Client: Which surface of the target does this nanobody cover?

Consultant: A largely helical face of a bacterial GCN5 N-acetyltransferase, together with a neighbouring strand and loops. Every structure and outcome here is a computed prediction, not a measurement.

Client: Here is the target sequence: MSYQIRPFRPADTQGVVDLIIPIQQGEFGVPVTLQDQPDLLDIENFYQRQGGFWVAEAEGRIIGSIALIRFGTAQAALRKMFVAAPWRGRAHGVGQALLETLLAQARAQGIVEITLGTVEILRAACRFYEKNGFVAVAKADLPPAYPRMAVDTLFYQLRLS

And the starting nanobody: QVQLQESGGGLVQPGGSLRLSCAASGFTSNDIGMSWVRQAPGEGREWVSVIRHDGRFTYYVDSVKGRFTIARDNVKNTLYLLMDSLKSDDTAVYYCAKVEIRGLFGWTEYWGQGTQVTVSS

Here is the predicted structure of the unmutated complex.
Amino acid sequence: MSYQIRPFRPADTQGVVDLIIPIQQGEFGVPVTLQDQPDLLDIENFYQRQGGFWVAEAEGRIIGSIALIRFGTAQAALRKMFVAAPWRGRAHGVGQALLETLLAQARAQGIVEITLGTVEILRAACRFYEKNGFVAVAKADLPPAYPRMAVDTLFYQLRLS
Amino acid sequence: QVQLQESGGGLVQPGGSLRLSCAASGFTSNDIGMSWVRQAPGEGREWVSVIRHDGRFTYYVDSVKGRFTIARDNVKNTLYLLMDSLKSDDTAVYYCAKVEIRGLFGWTEYWGQGTQVTVSS
Repeated sequence: MSYQIRPFRPADTQGVVDLIIPIQQGEFGVPVTLQDQPDLLDIENFYQRQGGFWVAEAEGRIIGSIALIRFGTAQAALRKMFVAAPWRGRAHGVGQALLETLLAQARAQGIVEITLGTVEILRAACRFYEKNGFVAVAKADLPPAYPRMAVDTLFYQLRLS
Repeated sequence: QVQLQESGGGLVQPGGSLRLSCAASGFTSNDIGMSWVRQAPGEGREWVSVIRHDGRFTYYVDSVKGRFTIARDNVKNTLYLLMDSLKSDDTAVYYCAKVEIRGLFGWTEYWGQGTQVTVSS
């Protein structure tokens, strides 16, 4: 099976919501709803104007997402990294392709530092980021302007050369 | 200051219909979307449906999909919920909520006082 990585388009909103909400609620058991994530209602203004939002599409369905949001002159946050369960793993490489797309665009925008937050129970995500050169950082060492979410308990950074 | 006022609740038999309205007053151009949220007796609040500021995206919790329709009139600043095929499980206080952008990375929620919907024979 093949997929393509491309920028988000407004028509993708339903597909992105159908990807993300079940993963958060069902797989991760995180008690968040679409009401708690109004950024997903307005991806163009929240993400694309300030960095980017990309989707992985296969057979007309959204099977992955990743977002970049600038918060400083050369600093950005990575958010909304999700891959549909059937598409996970090295055999498909969806997560890696999404990350590489984000990193290429971050470099093109002059970003030199990417920060993300996550929760400890999402250990596969932590391993994925570490494998890609992200380094764990303490909450006290986060950039002052980093838009931290209250639920995040672990933080990672990547410096781009 | 944004204020929200719900109306249109009442007592209805199973299978019946109701239309809820939520009049929004106070102004802002930072609107992201509006929602209906319900609270059954002894339960927490449960999100029901959302409509984006432009009216072109809607989303429903599975339990009401196909039975409820959310709509908004941005000229009158009014949110609607058309409820068809009502069941006893739909009995709740229904709240209107509005979400507006606050700063670069945040948002604020505004809530109405609620309107009671009771579905019983």

How do they meet?

Consultant: Numbering runs sequentially along each chain, not by an antibody scheme. The binder's CDR2 lies against target Thr13, Gln14, Val17, Leu34 and Leu41. CDR1 and CDR3 share target Pro38 and Phe46, and CDR3 extends to Gln50, Ile69, Phe71 and Pro147. Each trial is compared with the parent, the best design so far.

Client: How does Tyr59Val in CDR2 affect recognition of the target?

Consultant: Predicted recognition suffers. The tyrosine rests against target Val17 and Leu34. Valine may be too short to cover that hydrophobic patch, but the variant has no reliable modelled placement to confirm this.

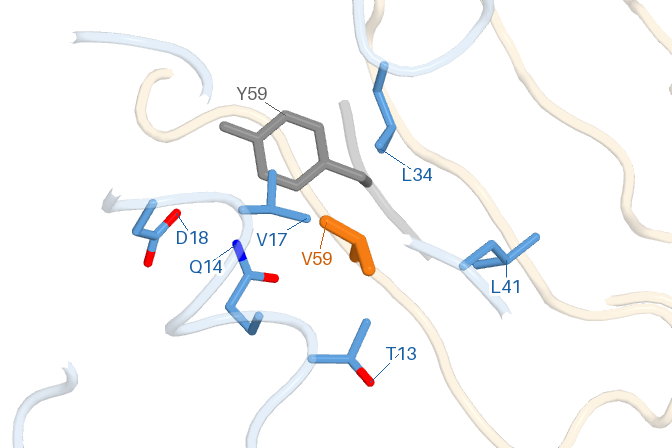
Tyr59Val, with the old side chain in gray, the new in orange, and target residues, including Val17 and Leu34, in blue. Only one of the repeated predictions is pictured each time, with dashes for its possible hydrogen bonds; the text follows the consensus of the predictions, so the two can differ.

Client: Does Tyr59Arg compromise binding relative to the parent?

Consultant: Yes, it is predicted to. Arginine has length, but plausibly brings an unwelcome charge to target Val17 and Leu34. Its contacts are too uncertain to describe, and tyrosine stays.

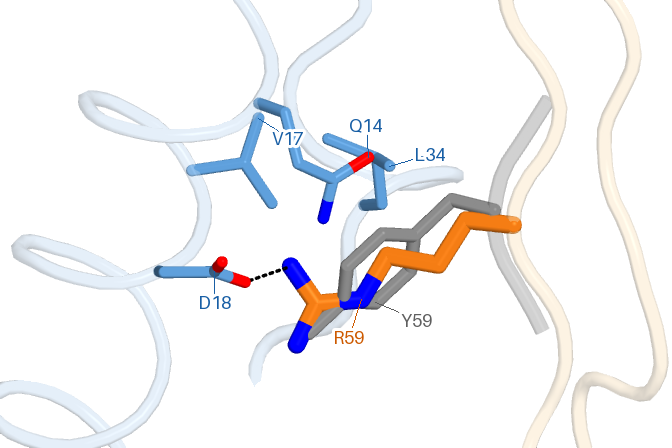
Tyr59Arg beside target Gln14, Val17, Asp18 and Leu34.

Client: If the parent acquires Leu104Ser in CDR3, which way does binding move?

Consultant: Probably nowhere; the prediction stays flat. Leucine leans on target Gln50, while serine only grazes Phe46 and Gln50. The leucine's hydrophobic bulk apparently adds little, and the parent is unchanged.

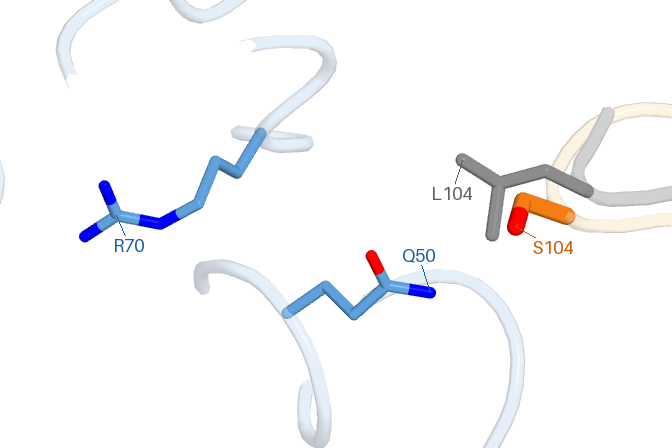
Leu104Ser with target Gln50 and Arg70.

Client: Would you call the Leu104Gln variant a stronger or weaker binder?

Consultant: Stronger, as modelled. Glutamine keeps the contact with target Gln50 and adds hydrogen bonds to that residue and to the backbone of Arg70. Its amide seems to reach polar partners that leucine cannot bond with and serine is too short for. This variant becomes the parent.

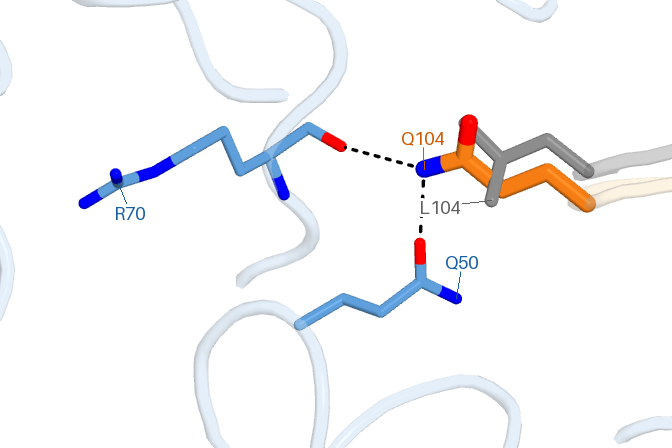
Leu104Gln with target Gln50 and Arg70.

Client: After Tyr59Leu, does the binder attach better than before?

Consultant: No, it is expected to attach less well. In this parent the tyrosine meets target Gln14, Val17 and Leu34. Leucine loses Val17, although binder Trp111 picks up target Gln35. Hydrophobicity without enough reach appears insufficient, so the edit is dropped.

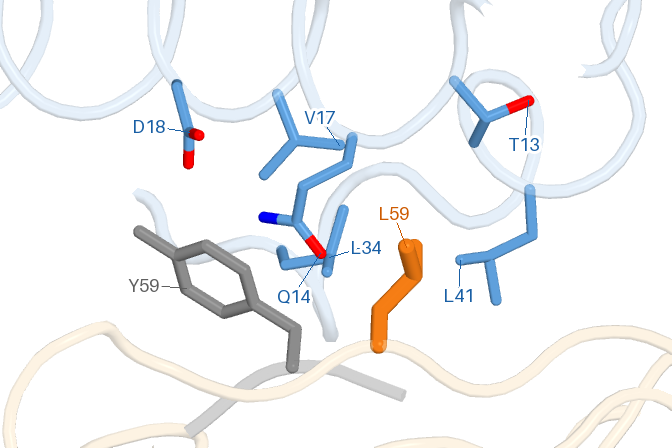
Tyr59Leu among target residues including Gln14, Val17 and Leu34.

Client: What does Phe105Val in CDR3 do to recognition?

Consultant: Recognition suffers in the prediction. The ring lies against target Ile69, Phe71 and Pro147, and valine misses Phe71, probably forfeiting a useful aromatic contact. The hydrogen bonds from binder Ser35 to target Gln35 and from binder Gln104 to the target's Arg70 backbone also disappear. Phenylalanine stays.

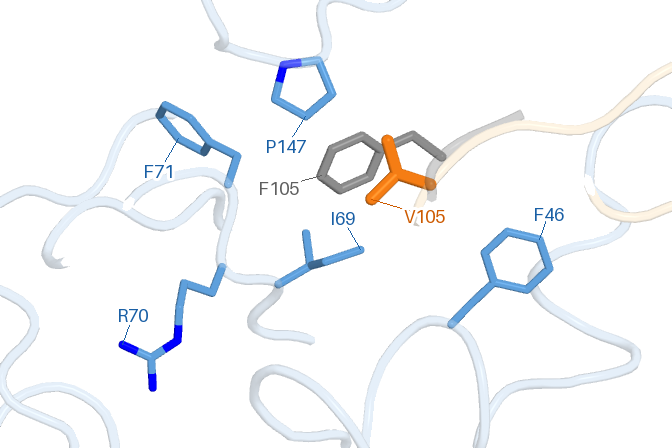
Phe105Val near target Ile69, Phe71 and Pro147.

Client: Does Glu109Thr in CDR3 compromise binding?

Consultant: No, computed binding matches the parent's. The glutamate sits near the like-charged target Asp36 in the starting design, but in this parent it merely brushes Gln35, as does threonine. Removing the charge brings no evident benefit, and the edit is not kept.

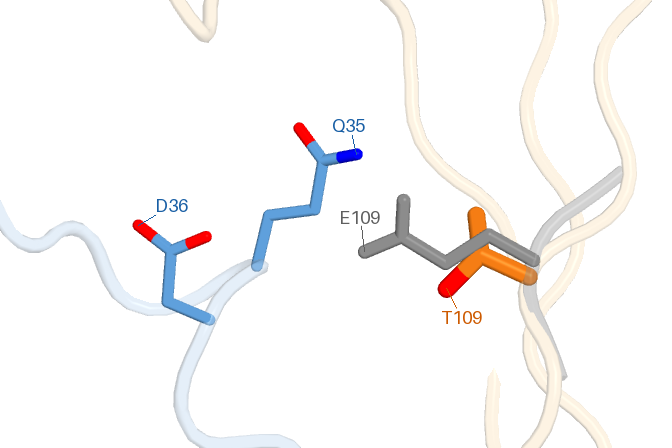
Glu109Thr beside target Gln35 and Asp36.

Client: Suppose the parent acquires Arg52Met in CDR2. Where does binding go?

Consultant: Sharply downward, by the prediction. The arginine makes only glancing contact with target Thr13 and Leu41, and the methionine variant cannot be placed reliably. Those contacts don't explain so large a loss. Arginine is retained.

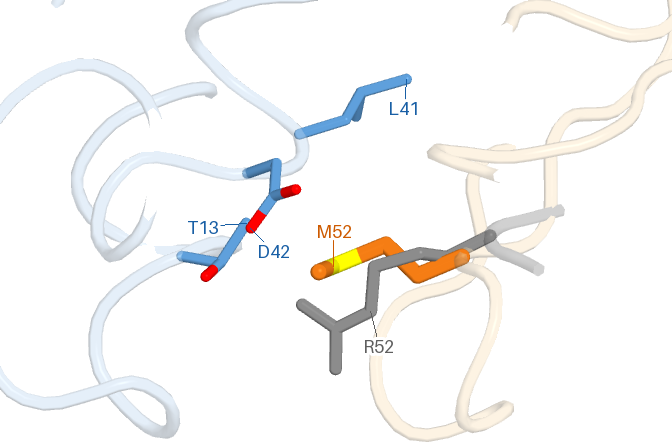
Arg52Met with target Thr13, Leu41 and Asp42.

Client: Does Ile101Arg in CDR3 make a stronger or weaker binder?

Consultant: A far stronger one, as computed. Isoleucine just skims target Asp42, whereas arginine forms a salt bridge with it and lies along Asn45 and Phe46. A positive tip on a long stem likely suits this spot, where an acid adjoins an aromatic ring. Binder Tyr59 loses contact with target Gln14, but the edit carries forward.

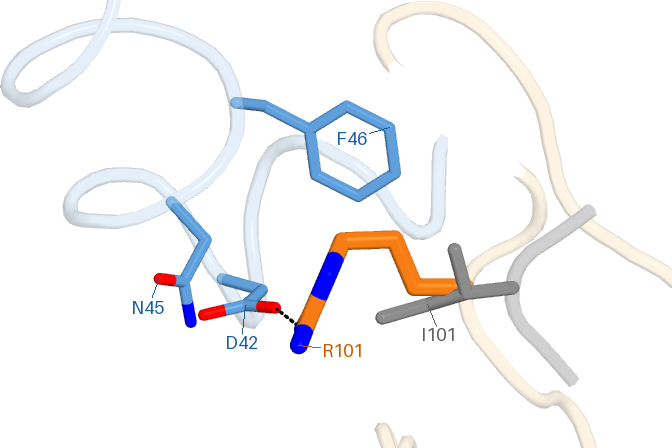
Ile101Arg with target Asp42, Asn45 and Phe46.

Client: With Phe105Ile, does the binder attach better?

Consultant: No, modelled attachment is poorer. Like valine, isoleucine keeps target Ile69 and Pro147 but loses Phe71, which again suggests that a branched aliphatic group cannot replace the ring. Elsewhere, binder Phe57 gains target Val17 and binder Trp47 loses target Leu34. The parent stands.

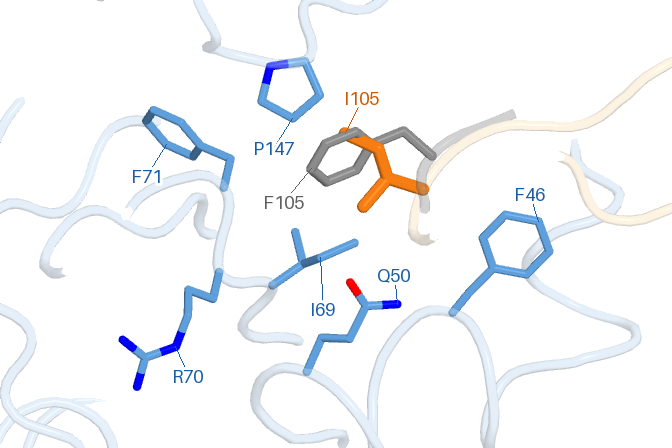
Phe105Ile near target Ile69, Phe71 and Pro147.

Client: What effect does His53Lys in CDR2 have on recognition?

Consultant: Predicted recognition improves. Histidine has no consistent target contact, while lysine lightly touches Asp42 and Asn45. Next door, binder Arg52 gains a hydrogen bond to the backbone of target Pro10 and settles against Leu41. The benefit may come from positive charge near Asp42, from that better-seated arginine, or both. This is the new parent.

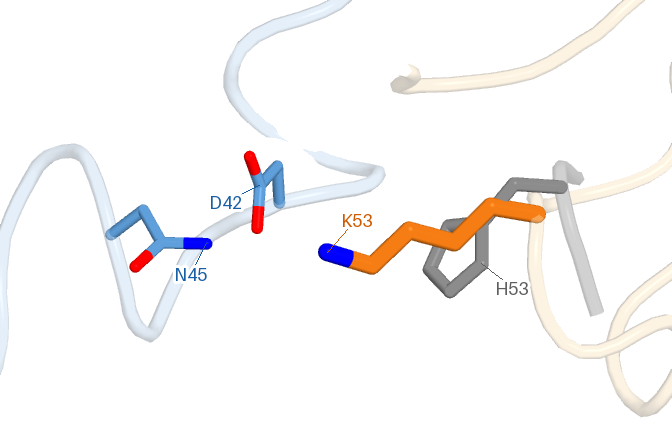
His53Lys beside target Asp42 and Asn45.

Client: Does Tyr59Met compromise binding relative to that parent?

Consultant: No, the two are predicted to be about level. Methionine holds target Val17 but gives up Leu34, which binder Trp47 also loses. Set beside valine, leucine and arginine, this suggests that the position needs an uncharged side chain long enough to reach Val17. With no gain, tyrosine stays.

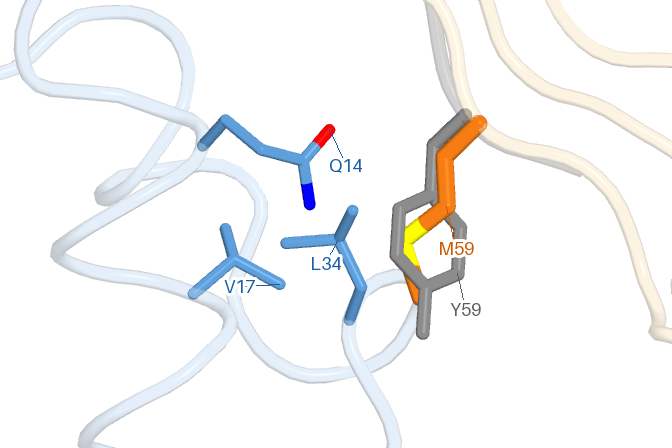
Tyr59Met with target Gln14, Val17 and Leu34.

Client: If the parent takes on Arg101Pro, which way does binding move?

Consultant: Far downward, as modelled. Proline makes no lasting target contact, so the salt bridge to Asp42 and the contacts with Asn45 and Phe46 vanish. It may also distort CDR3. Binder Arg52 loses its bond to target Pro10, among other shifts, and new hydrogen bonds to target Gln35 evidently don't compensate. Arginine remains.

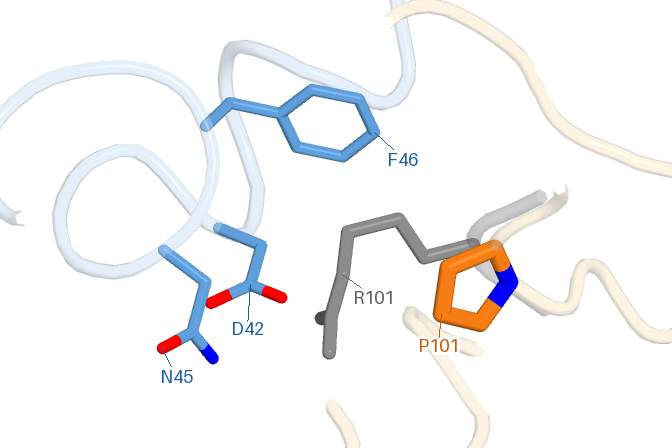
Arg101Pro with target Asp42, Asn45 and Phe46.

Client: Would Gln104Phe give a stronger or weaker binder?

Consultant: Neither; expected binding is comparable. Phenylalanine trades glutamine's contact with target Gln50 and its backbone hydrogen bond for a place against Ile69, Arg70, Phe71 and Pro147. Binder Phe105 shifts from target Phe71 and Pro147 to Asp39, Phe46 and Tyr47. Gains and losses seem to cancel, and glutamine is kept.

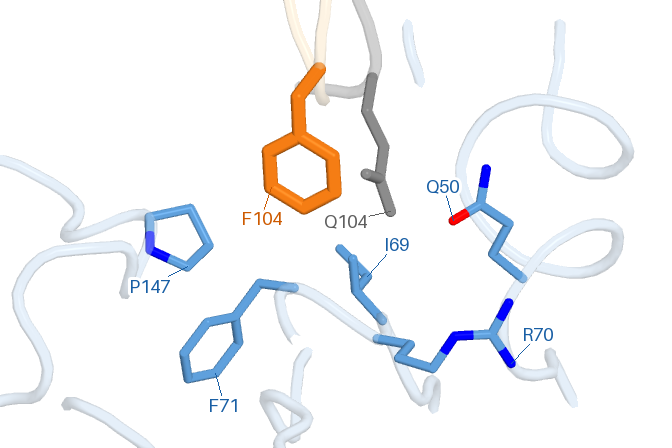
Gln104Phe among target Gln50, Ile69, Arg70, Phe71 and Pro147.

Client: After Phe57Val in CDR2, does the binder attach better?

Consultant: No, it is predicted to attach far less well. The ring spans target Thr13, Gln14, Leu34 and Leu41. Valine probably cannot fill that space between helices, though its own contacts are unknown because the variant has no dependable placement. The edit is dropped.

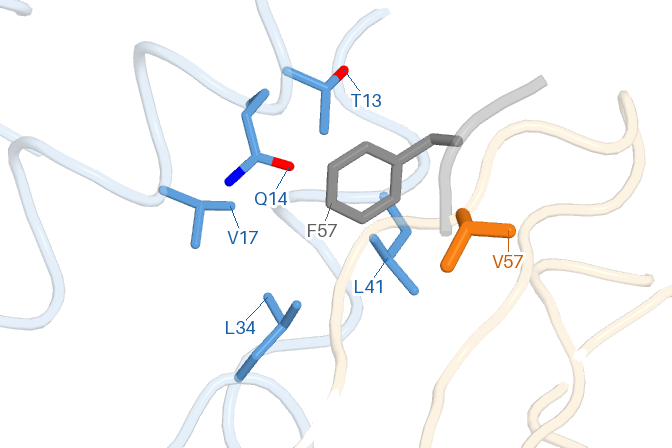
Phe57Val laid onto the parent's pose, with target Thr13, Gln14, Val17, Leu34 and Leu41.

Client: How does Lys53Phe affect recognition?

Consultant: Computed recognition suffers. Lysine's light touch on target Asp42 and Asn45 goes, and the ring finds no stable partner. Binder Arg52 loses its bond to the target's Pro10 backbone, while binder Trp111 gains target Gln35. This fits the idea that lysine helps through its charge or its neighbour, and it stays.

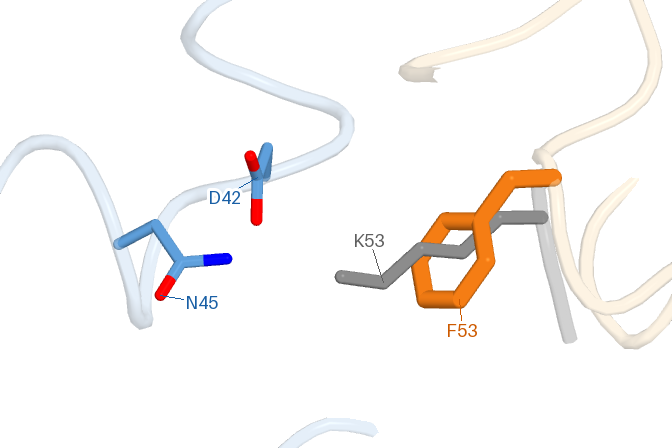
Lys53Phe beside target Asp42 and Asn45.

Client: Which design ranks highest overall?

Consultant: The one carrying His53Lys/Ile101Arg/Leu104Gln. It is predicted to bind far better than the start, with a confidently modelled interface.

Its sequence is: QVQLQESGGGLVQPGGSLRLSCAASGFTSNDIGMSWVRQAPGEGREWVSVIRKDGRFTYYVDSVKGRFTIARDNVKNTLYLLMDSLKSDDTAVYYCAKVERRGQFGWTEYWGQGTQVTVSS

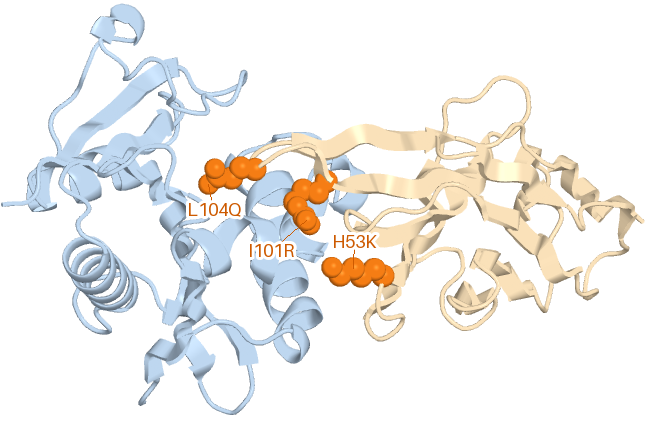
The whole final complex, with the target pale blue, the binder pale orange, and the side chains of His53Lys/Ile101Arg/Leu104Gln as orange spheres.

Client: So what does this target want from a binder?

Consultant: The predictions favor well-covered hydrophobic patches with specific polar contacts alongside. On the binder, that means Phe57 against target Leu34 and Leu41, and Phe105 against target Ile69, Phe71 and Pro147. Binder position 59 does best with a long, uncharged side chain, tyrosine or methionine, reaching target Val17. Binder Ile32, Val99 and Trp107 surround target Pro38, and binder Trp47 meets target Leu34 and Gln35, though no trial tests those positions.

Around target Asp42 they favor positive charge, above all binder Arg101, with Lys53 nearby. Binder Arg52 is worth keeping too; in the best design it hydrogen-bonds to target Thr13 and the Pro10 backbone. At binder position 104, glutamine reaching the target's Arg70 backbone is favored, and phenylalanine does about as well through different contacts. Position 109 accepts glutamate or threonine.

On the binder, the predictions advise against swapping the rings at 57, 59 or 105 for smaller branched side chains, and against arginine at 59, methionine at 52, phenylalanine at 53 or proline at 101.